The target was the YHS domain protein from Rhodobium.

Target sequence: MLIAAMMVAASATVFGGARAEEAFSPFGERVLSDPMTGLALGGYDPVAYFADRKPRVGKREYEIIVNGAVWRFVNRGNMEAFRAAPEVYTPRYGGYGALSVTMGYTVEASPLIWTIHQNRLYFFGSPVNRTVWMKDPEQFVKAGEKKWPAIEKTLVR

Starting antibody Fv, numbered sequentially along each chain: VH: QVQLVQSGAEVKKPGSSVKVSCKASGGTYNPLTYSWVRQAPGQGLEWMGRIVLLVGYTNYAQKFQGRVTITADESTSTAYMELSSLRSEDTAVYYCASLLIIIGEDGTAREIWGQGTMVTVSS VL: DIQMTQSPSSLSASVGDRVTITCRASQGVSFMLAWYQQKPGKAPKLLIYDISKLETGVPSRFSGSGSGTDFTFTISSLQPEDIATYYCQQSYKGISTFGGGTKVEIK

The two are predicted to dock like this:
């Protein structure tokens, strides 16, 4: 529900930088997250895909709230990197499957089925979907970017 | 102590280009971003652009789009800003700033600024 | 690019006074709002980031607040060393802009 990248807990363990406020659509969740916990990407660290080129599970002690979702990181350095530029580390299409978005709908994606293309992170619901998408990523990116704004408006909590 | 040291002052003619360097030194660190900000004499701060190093992504202010190029060389710990088609109104002090993590500390990011580089554009 | 309107452009106050500077963004900037201090001939110094968080080593008399498009910077008790120009900066989605600055002087 909270729009800001931040819901500041009173606890210092939220970290040295509880998130600020962010624009939050009353009709949609901008990032796929667990409805009970708000956790994005099942707790996988979005920076680790760029830094380590593999999925890494984030830790509870390294969390921030950005765009209405809770993000976890493997270390403070990755958390600080994300805080400085969340728009470049956040997966495209809110972390929903990139192929289904090109067809006008969303599916939940796996943090283990991913790619980086032109410096952006994409996820997929299955290895087959990633394989299809990777055969022509520029055309699928074009289609997904065209479709996503309308899809995002339909996402509600 | 980590510091950003910028290249020396330059005098340029209209229509030419300038490339200012910004070298991080004085410790072991992981730079997260480099940003460039200029200030004309007697004027306020003007953001030009930045680079996010881990991703290689750049953003530029609309005013400078097409004239500015920001790059970084990780092997030399140096960022560069090149501004082309210079005009007299480009006369300013050019600052670099970096958000970085100092290795061996608690992982808190710190924002460090260079000393500034005066660029004068005159015929 | 998002426009930042900072006011006032200058002010004069006595030591011990509460000083308030405001910035208004042309659209929402989420948490991406910072405040800087700059003294003549020096690079800017970050005081506050993420709207209200103090940078390491910054005295507690400095504070920031606000949300959406309206932001406020406060010096609770002005000191002689606070003579400087202050700038807000937004950094929403990777494109940043500074406000016009506020020159603070002692009466």
């Amino acid at each position: 529900m909270l729009i800001a990248a931040m819901m500041v807990a009173a606890s210092a363990t939220v970290f040295g930088g509880a998130r600020a406020e962010e624009a939050f659509s009353p009709f949609g969740e901008r990032v796929l997250s667990d409805p009970m916990t708000g956790l994005a990407l099942g707790g996988y660290d979005p920076v680790a895909y760029f830094a380590d080129r593999k999925p890494r599970v984030g830790k509870r002690e390294y969390e921030i709230i950005v765009n209405g979702a809770v993000w976890r990181f493997v270390n403070r350095g990755n958390m600080e990197a994300f805080r400085a530029a969340p728009e470049v580390y956040t997966p495209r299409y809110g972390g929903y499957g990139a192929l289904s978005v090109t067809m006008g709908y969303t599916v939940e994606a796996s943090p283990l089925i991913w790619t980086i293309h032109q410096n952006r992170l994409y996820f997929f619901g299955s290895p087959v979907n990633r394989t299809v998408w990777m055969k022509d990523p520029e055309q699928f990116v074009k289609a997904g970017e065209k479709k996503w704004p309308a899809i995002e408006k339909t996402l509600v909590r | 102590q980590v510091q950003l040291v910028q290249s020396g002052a330059e005098v340029k003619k209209p229509g030419s280009s300038v490339k200012v360097s910004c070298k991080a030194s004085g410790g072991t660190y992981n730079p997260l971003t480099y940003s460039w900000v200029r200030q004309a004499p007697g004027q306020g701060l003007e953001w030009m652009g930045r680079i996010v190093l881990l991703v290689g992504y750049t953003n530029y202010a609309q005013k400078f789009q097409g004239r500015v190029t920001i790059t970084a060389d990780e092997s030399t710990s140096t960022a560069y800003m090149e501004l082309s088609s210079l005009r007299s109104e480009d006369t300013a002090v050019y600052y670099c700033a970096s958000l970085l993590i100092i290795i061996g500390e608690d992982g808190t990011a710190r924002e460090i600024w260079g000393q500034g580089t005066m660029v004068t554009v005159s015929s | 690019d998002i426009q930042m309107t900072q006011s006032p452009s200058s002010l004069s106050a006595s030591v011990g006074d509460r000083v308030t500077i405001t910035c208004r963004a042309s659209q929402g900037v989420s948490f991406m709002l910072a405040w800087y201090q700059q003294k003549p001939g020096k690079a800017p110094k970050l005081l506050i980031y993420d709207i209200s968080k103090l940078e390491t080593g910054v005295p507690s008399r400095f504070s920031g607040s606000g949300s959406g498009t309206d932001f406020t910077f406060t010096i609770s008790s002005l000191q002689p060393e606070d003579i400087a120009t202050y700038y807000c900066q937004q950094s929403y989605k990777g494109i940043s802009t500074f406000g016009g600055g506020t020159k603070v002087e002692i009466k």

Every structure and binding outcome here came from computation, and none was measured.

The first step changed P to I at heavy position 31, L to I at heavy position 32 and K to Y at light position 93. Heavy P31 had no steady contact, heavy L32 rested against target E80 and A81, and light K93 grazed target E87. Predicted binding was far weaker than for the starting design, and the variant could not be placed reliably. Isoleucine branches nearer the backbone than leucine and may have fitted poorly, though any of the substitutions could have been responsible.

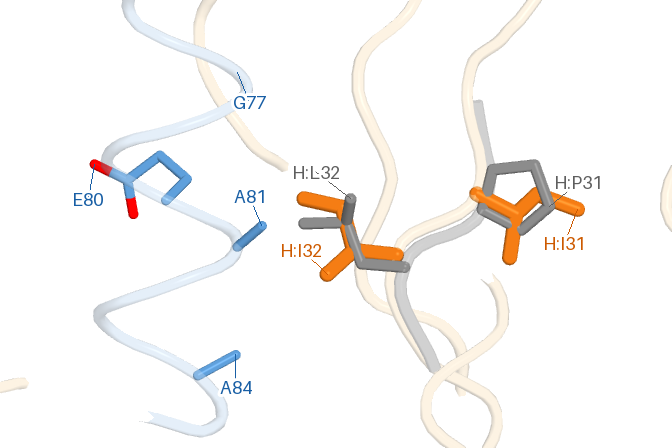
P to I at heavy position 31 and L to I at 32, with old side chains gray, new ones orange, and target G77, E80, A81 and A84 blue. In every panel, a dashed line is a polar contact in that particular model; the text counts only contacts that most of the models share.

Next came D to E at heavy position 106, which brushed target R76, and K to T at light position 53, which had no regular partner. The pair underperformed in silico. Its placement was uncertain, leaving no contacts to explain why.

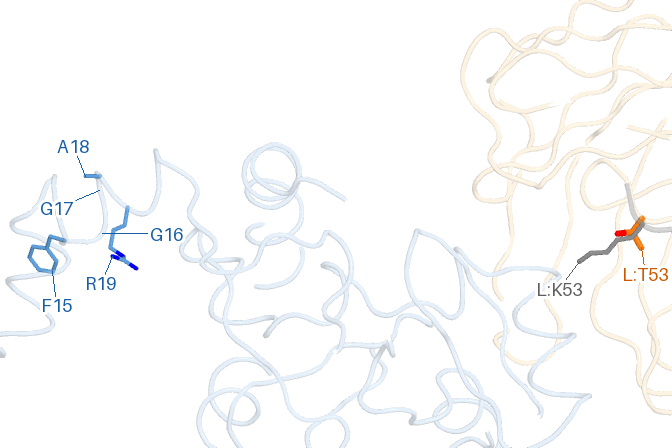
K to T at light position 53, with target F15 through R19.

The third step changed R to G at heavy position 50 and L to V at heavy position 54. The arginine formed a salt bridge with target E87, while the leucine lay against target F50, A51 and Y89. This variant was predicted to bind more weakly. No dependable complex emerged, but losing a charge pair and shortening a hydrophobic side chain were both plausible costs.

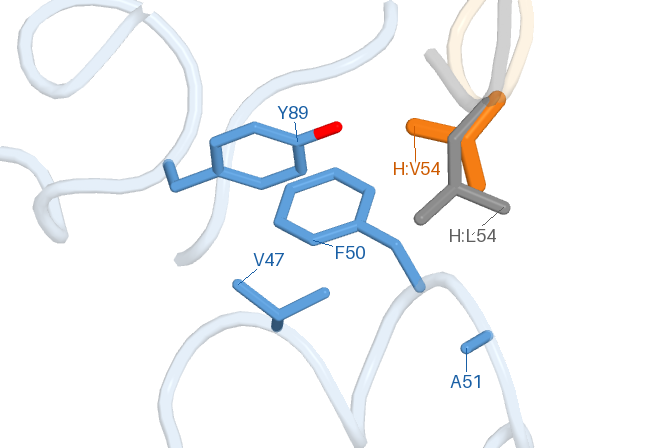
L to V at heavy position 54, overlaid on the earlier pose beside target F50, A51 and Y89.

Step four combined F to D at light position 31, which touched target A20, with K to T at the unengaged light position 53. The result was a much poorer predicted binder with no clear placement. A carboxylate may have been ill suited to the aromatic ring's surroundings, although its effect was not isolated.

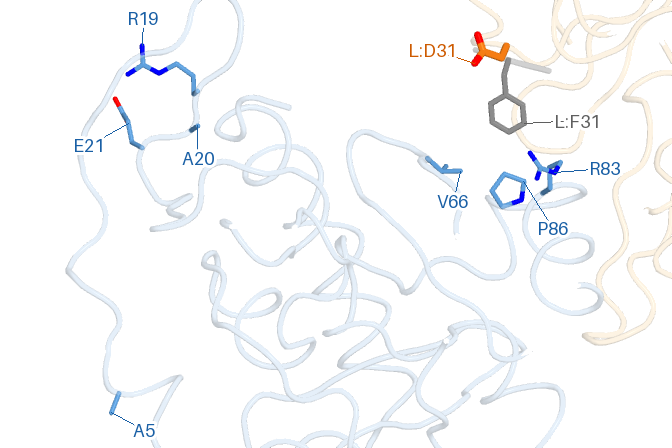
F to D at light position 31, with target residues including A20, R83 and P86.

Step five changed G to S at heavy position 107 and S to R at light position 91. The glycine skimmed target R76, G77 and E80, and the light serine had no lasting contact. The variant was predicted to bind more tightly and became the current lead. Heavy S107 made a backbone hydrogen bond to target R76, while light R91 found no steady partner. The antibody also shifted, and heavy V55 lost its packing against target Y89 and N119. The new bond may have helped, but so may the repositioning.

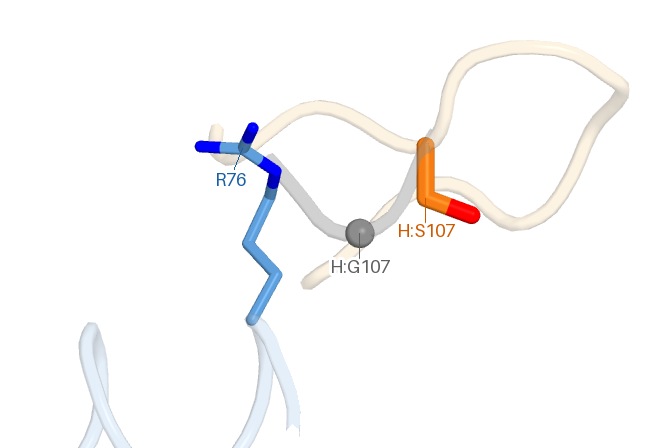
G to S at heavy position 107, beside target R76.

From that design, step six tried V to T at heavy position 55, now against target F50 and V88, and S to T at heavy position 107, bonded to target R76. Predicted binding was weaker. Heavy T55 met target F50 and Y89 and made a backbone hydrogen bond to target N119, and heavy V52 gained contact with target V88 and Y89. Heavy T107, however, only grazed target R76, so its lost bond perhaps outweighed those gains.

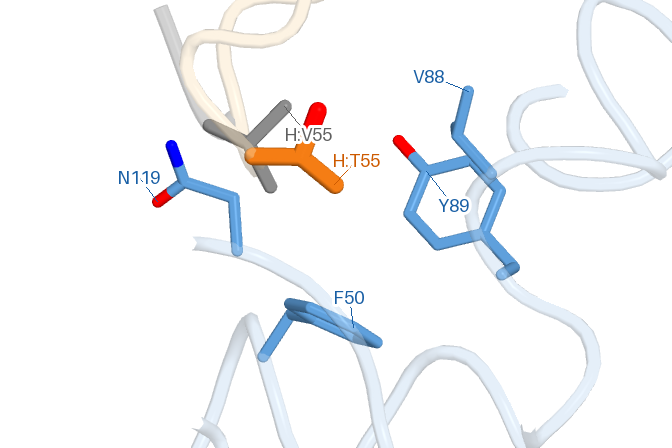
V to T at heavy position 55, among target F50, V88, Y89 and N119.

The seventh step made T to Y at heavy position 33, which lightly touched target A84, and F to R at light position 31, then resting on target P26 and V66. Together they were predicted to be severely damaging, and the complex could not be modelled with confidence. Tyrosine may have crowded the interface, or arginine may have suited those nonpolar partners poorly.

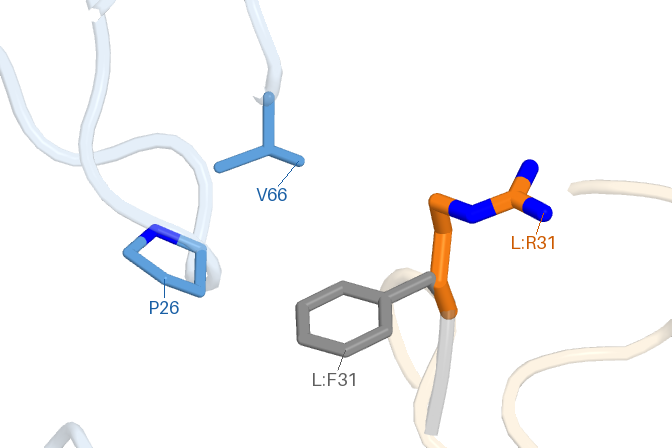
F to R at light position 31, overlaid on the earlier pose with target P26 and V66.

Step eight changed V to P at heavy position 55, K to N at light position 93 and S to G at light position 96. The valine contacted target F50 and V88, the lysine lay on target F27 and formed a salt bridge with target E29, and the serine had no steady partner. This combination outperformed the current lead in silico and replaced it. Heavy P55 settled against target N119, light N93 just reached target E87, and heavy L54 exchanged packing against target Y89 for a backbone hydrogen bond to it. Proline restricts backbone motion and may have held the loop in a useful shape, though the light substitutions could also have contributed.

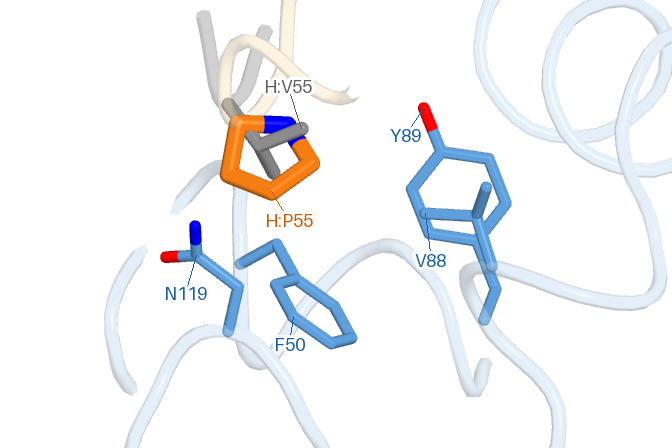
V to P at heavy position 55, with target F50, V88, Y89 and N119.

Step nine paired L to T at heavy position 54 with E to H at light position 55. Besides its bond to target Y89, the leucine touched target F50 and A51, whereas the glutamate had no consistent contact. Predicted binding was stronger, and both substitutions were carried forward. Heavy T54 kept the same partners and light H55 acquired none, so the contacts did not explain the gain.

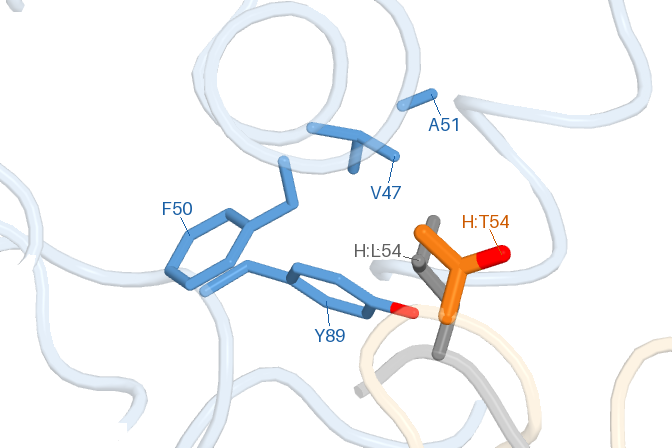
L to T at heavy position 54, near target V47, F50, A51 and Y89.

The tenth step changed L to A at heavy position 32, against target E80 and A81, and P to N at heavy position 55, by now against target F50 and N119. It underperformed badly in silico and gave no trustworthy arrangement. Alanine may have left a gap, while asparagine may have loosened the loop.

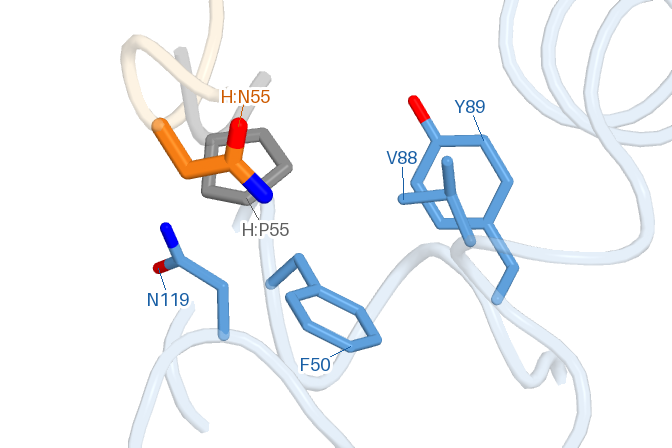
P to N at heavy position 55, overlaid on the earlier pose with target F50, V88, Y89 and N119.

Step eleven brought P to F at heavy position 55, L to S at heavy position 99 and D to E at light position 50. The proline contacted target F50 and N119, the leucine brushed target E80 and A84, and the aspartate formed a salt bridge with target R83. The variant was predicted to bind far more weakly, and its position was unresolved. The bulky ring could have clashed, and glutamate, despite keeping the charge, could have been too long for the bridge.

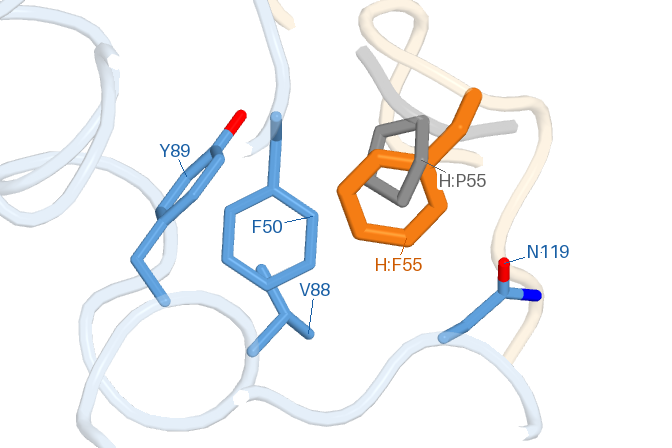
P to F at heavy position 55, among target F50, V88, Y89 and N119.

Step twelve restored starting residues through T to L at heavy position 54 and P to V at heavy position 55. The threonine touched target F50 and A51 and bonded to target Y89, and the proline met target F50 and N119. This was a poorer predicted binder. Both restored residues kept those neighbours and packed against target Y89, but the backbone hydrogen bond disappeared. That suggested the threonine and proline pair helped through loop geometry more than through hydrophobic bulk.

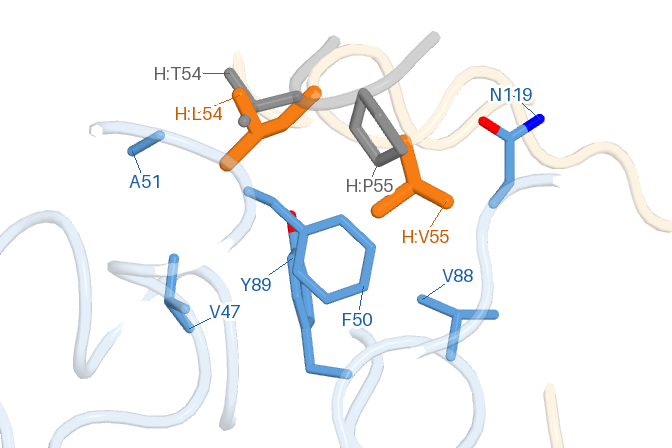
T to L at heavy position 54 and P to V at 55, with target residues including F50, A51, Y89 and N119.

Step thirteen changed F to E at light position 31, D to A at light position 50 and G to N at light position 94. The phenylalanine skimmed target R83 and P86, the aspartate paired with target R83, and the glycine's backbone hydrogen-bonded to target E87. Predicted binding was much weaker. Light E31 and A50 held no steady contacts, light N94 only grazed target A84, A85, E87 and V88, and heavy R50 lost its bridge to target E87. Stripping these polar links probably drove the decline.

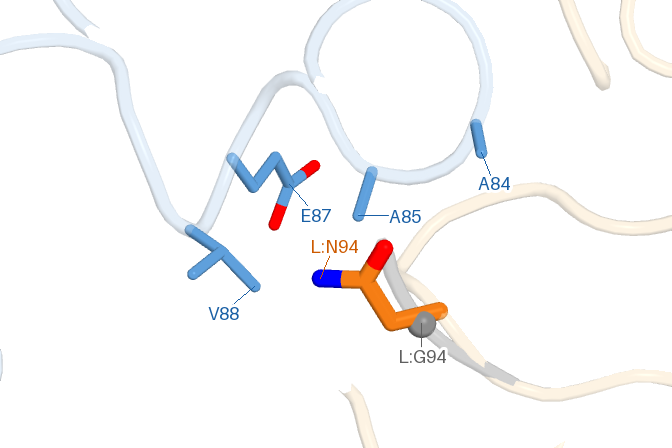
G to N at light position 94, beside target A84, A85, E87 and V88.

Step fourteen tried T to V at heavy position 54, which engaged target F50, A51 and Y89, and G to K at light position 94, bonded to target E87. The pair was predicted to be highly damaging and yielded no reliable complex. Valine is close to threonine in size, so crowding by lysine was a plausible cause, although the lost hydroxyl could also have mattered.

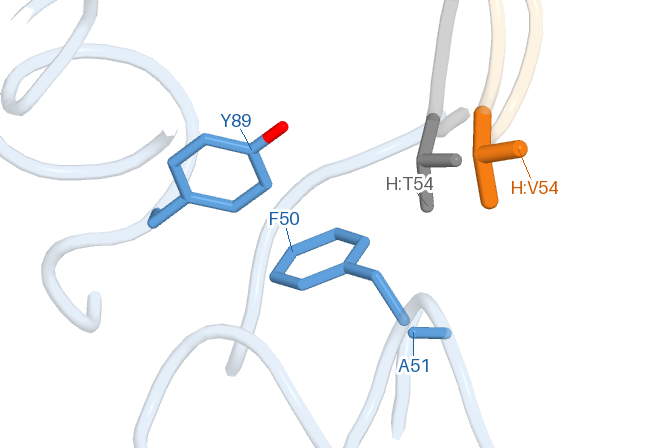
T to V at heavy position 54, overlaid on the earlier pose near target F50, A51 and Y89.

The fifteenth step combined L to A at heavy position 32, resting on target E80 and A81, with D to S at light position 50, the partner of target R83. This produced a far poorer predicted binder whose orientation was uncertain. Lost packing, a lost salt bridge or both could have accounted for it.

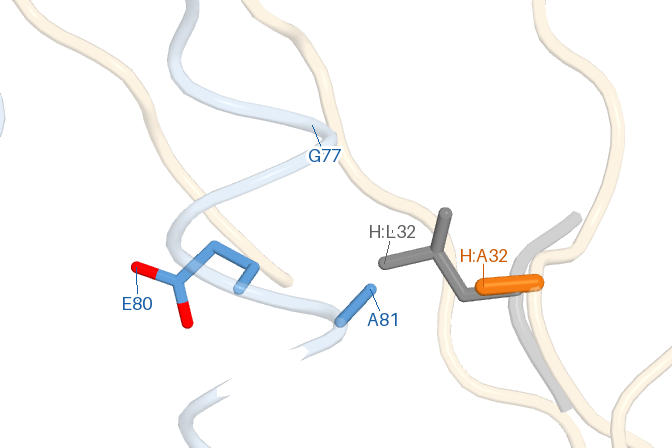
L to A at heavy position 32, overlaid on the earlier pose with target G77, E80 and A81.

Step sixteen changed R to Y at heavy position 50 and N to G at light position 93. The arginine formed a salt bridge with target E87, which the asparagine touched only faintly. The substitutions were predicted to be tolerated, with binding about unchanged, and the current lead stayed. Heavy Y50 hydrogen-bonded to target E87, light G93 brushed target F27 and E87, and light R91 gained hydrogen bonds to the backbone of target R83 and A84. These bonds may have compensated for the missing charge pair.

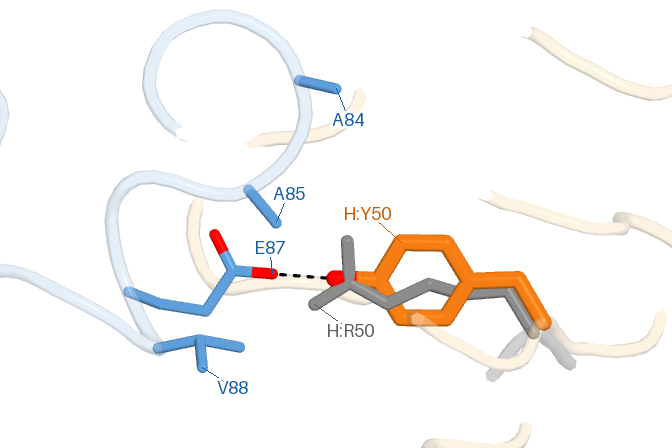
R to Y at heavy position 50, with target A84, A85, E87 and V88.

The best design overall came from step nine, carrying heavy T54, P55 and S107 with light H55, R91, N93 and G96. It was predicted to bind far more tightly than the start, with a confidently modelled interface.

Final sequence: VH: QVQLVQSGAEVKKPGSSVKVSCKASGGTYNPLTYSWVRQAPGQGLEWMGRIVLTPGYTNYAQKFQGRVTITADESTSTAYMELSSLRSEDTAVYYCASLLIIIGEDSTAREIWGQGTMVTVSS VL: DIQMTQSPSSLSASVGDRVTITCRASQGVSFMLAWYQQKPGKAPKLLIYDISKLHTGVPSRFSGSGSGTDFTFTISSLQPEDIATYYCQQRYNGIGTFGGGTKVEIK

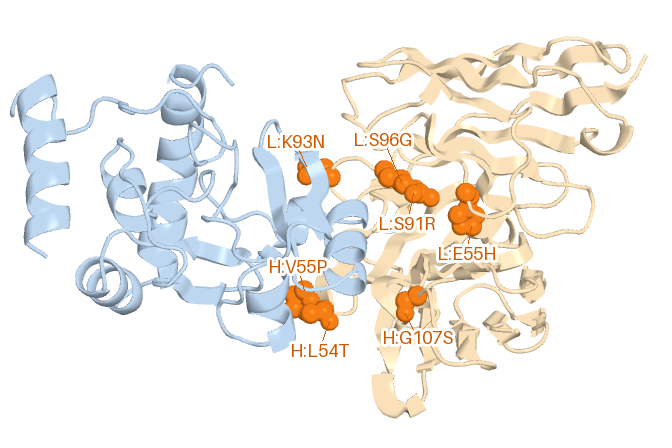
The final complex, with the target pale blue, the binder pale orange and side chains that differ from the start as orange spheres.

The predictions favored polar partners for the target's charges: aspartate at light position 50 for target R83, and glycine at light position 94 plus a hydrogen bond donor at heavy position 50 for target E87. Arginine served as that donor, as did tyrosine in one combination. They also favored compact threonine and proline at heavy positions 54 and 55, beside target F50, A51, Y89 and N119. Packing came from heavy L32, I101 and A109 along the target helix bearing G77, E80 and A81, and from heavy V52, heavy Y57 and light M32 across target A85 to Y89.

The predictions disfavored combinations that shrank or rebranched heavy L32, replaced light D50, gave light G94 a side chain or swapped light F31 for a charged residue. Because every step changed several residues, these preferences remained inferences about each position.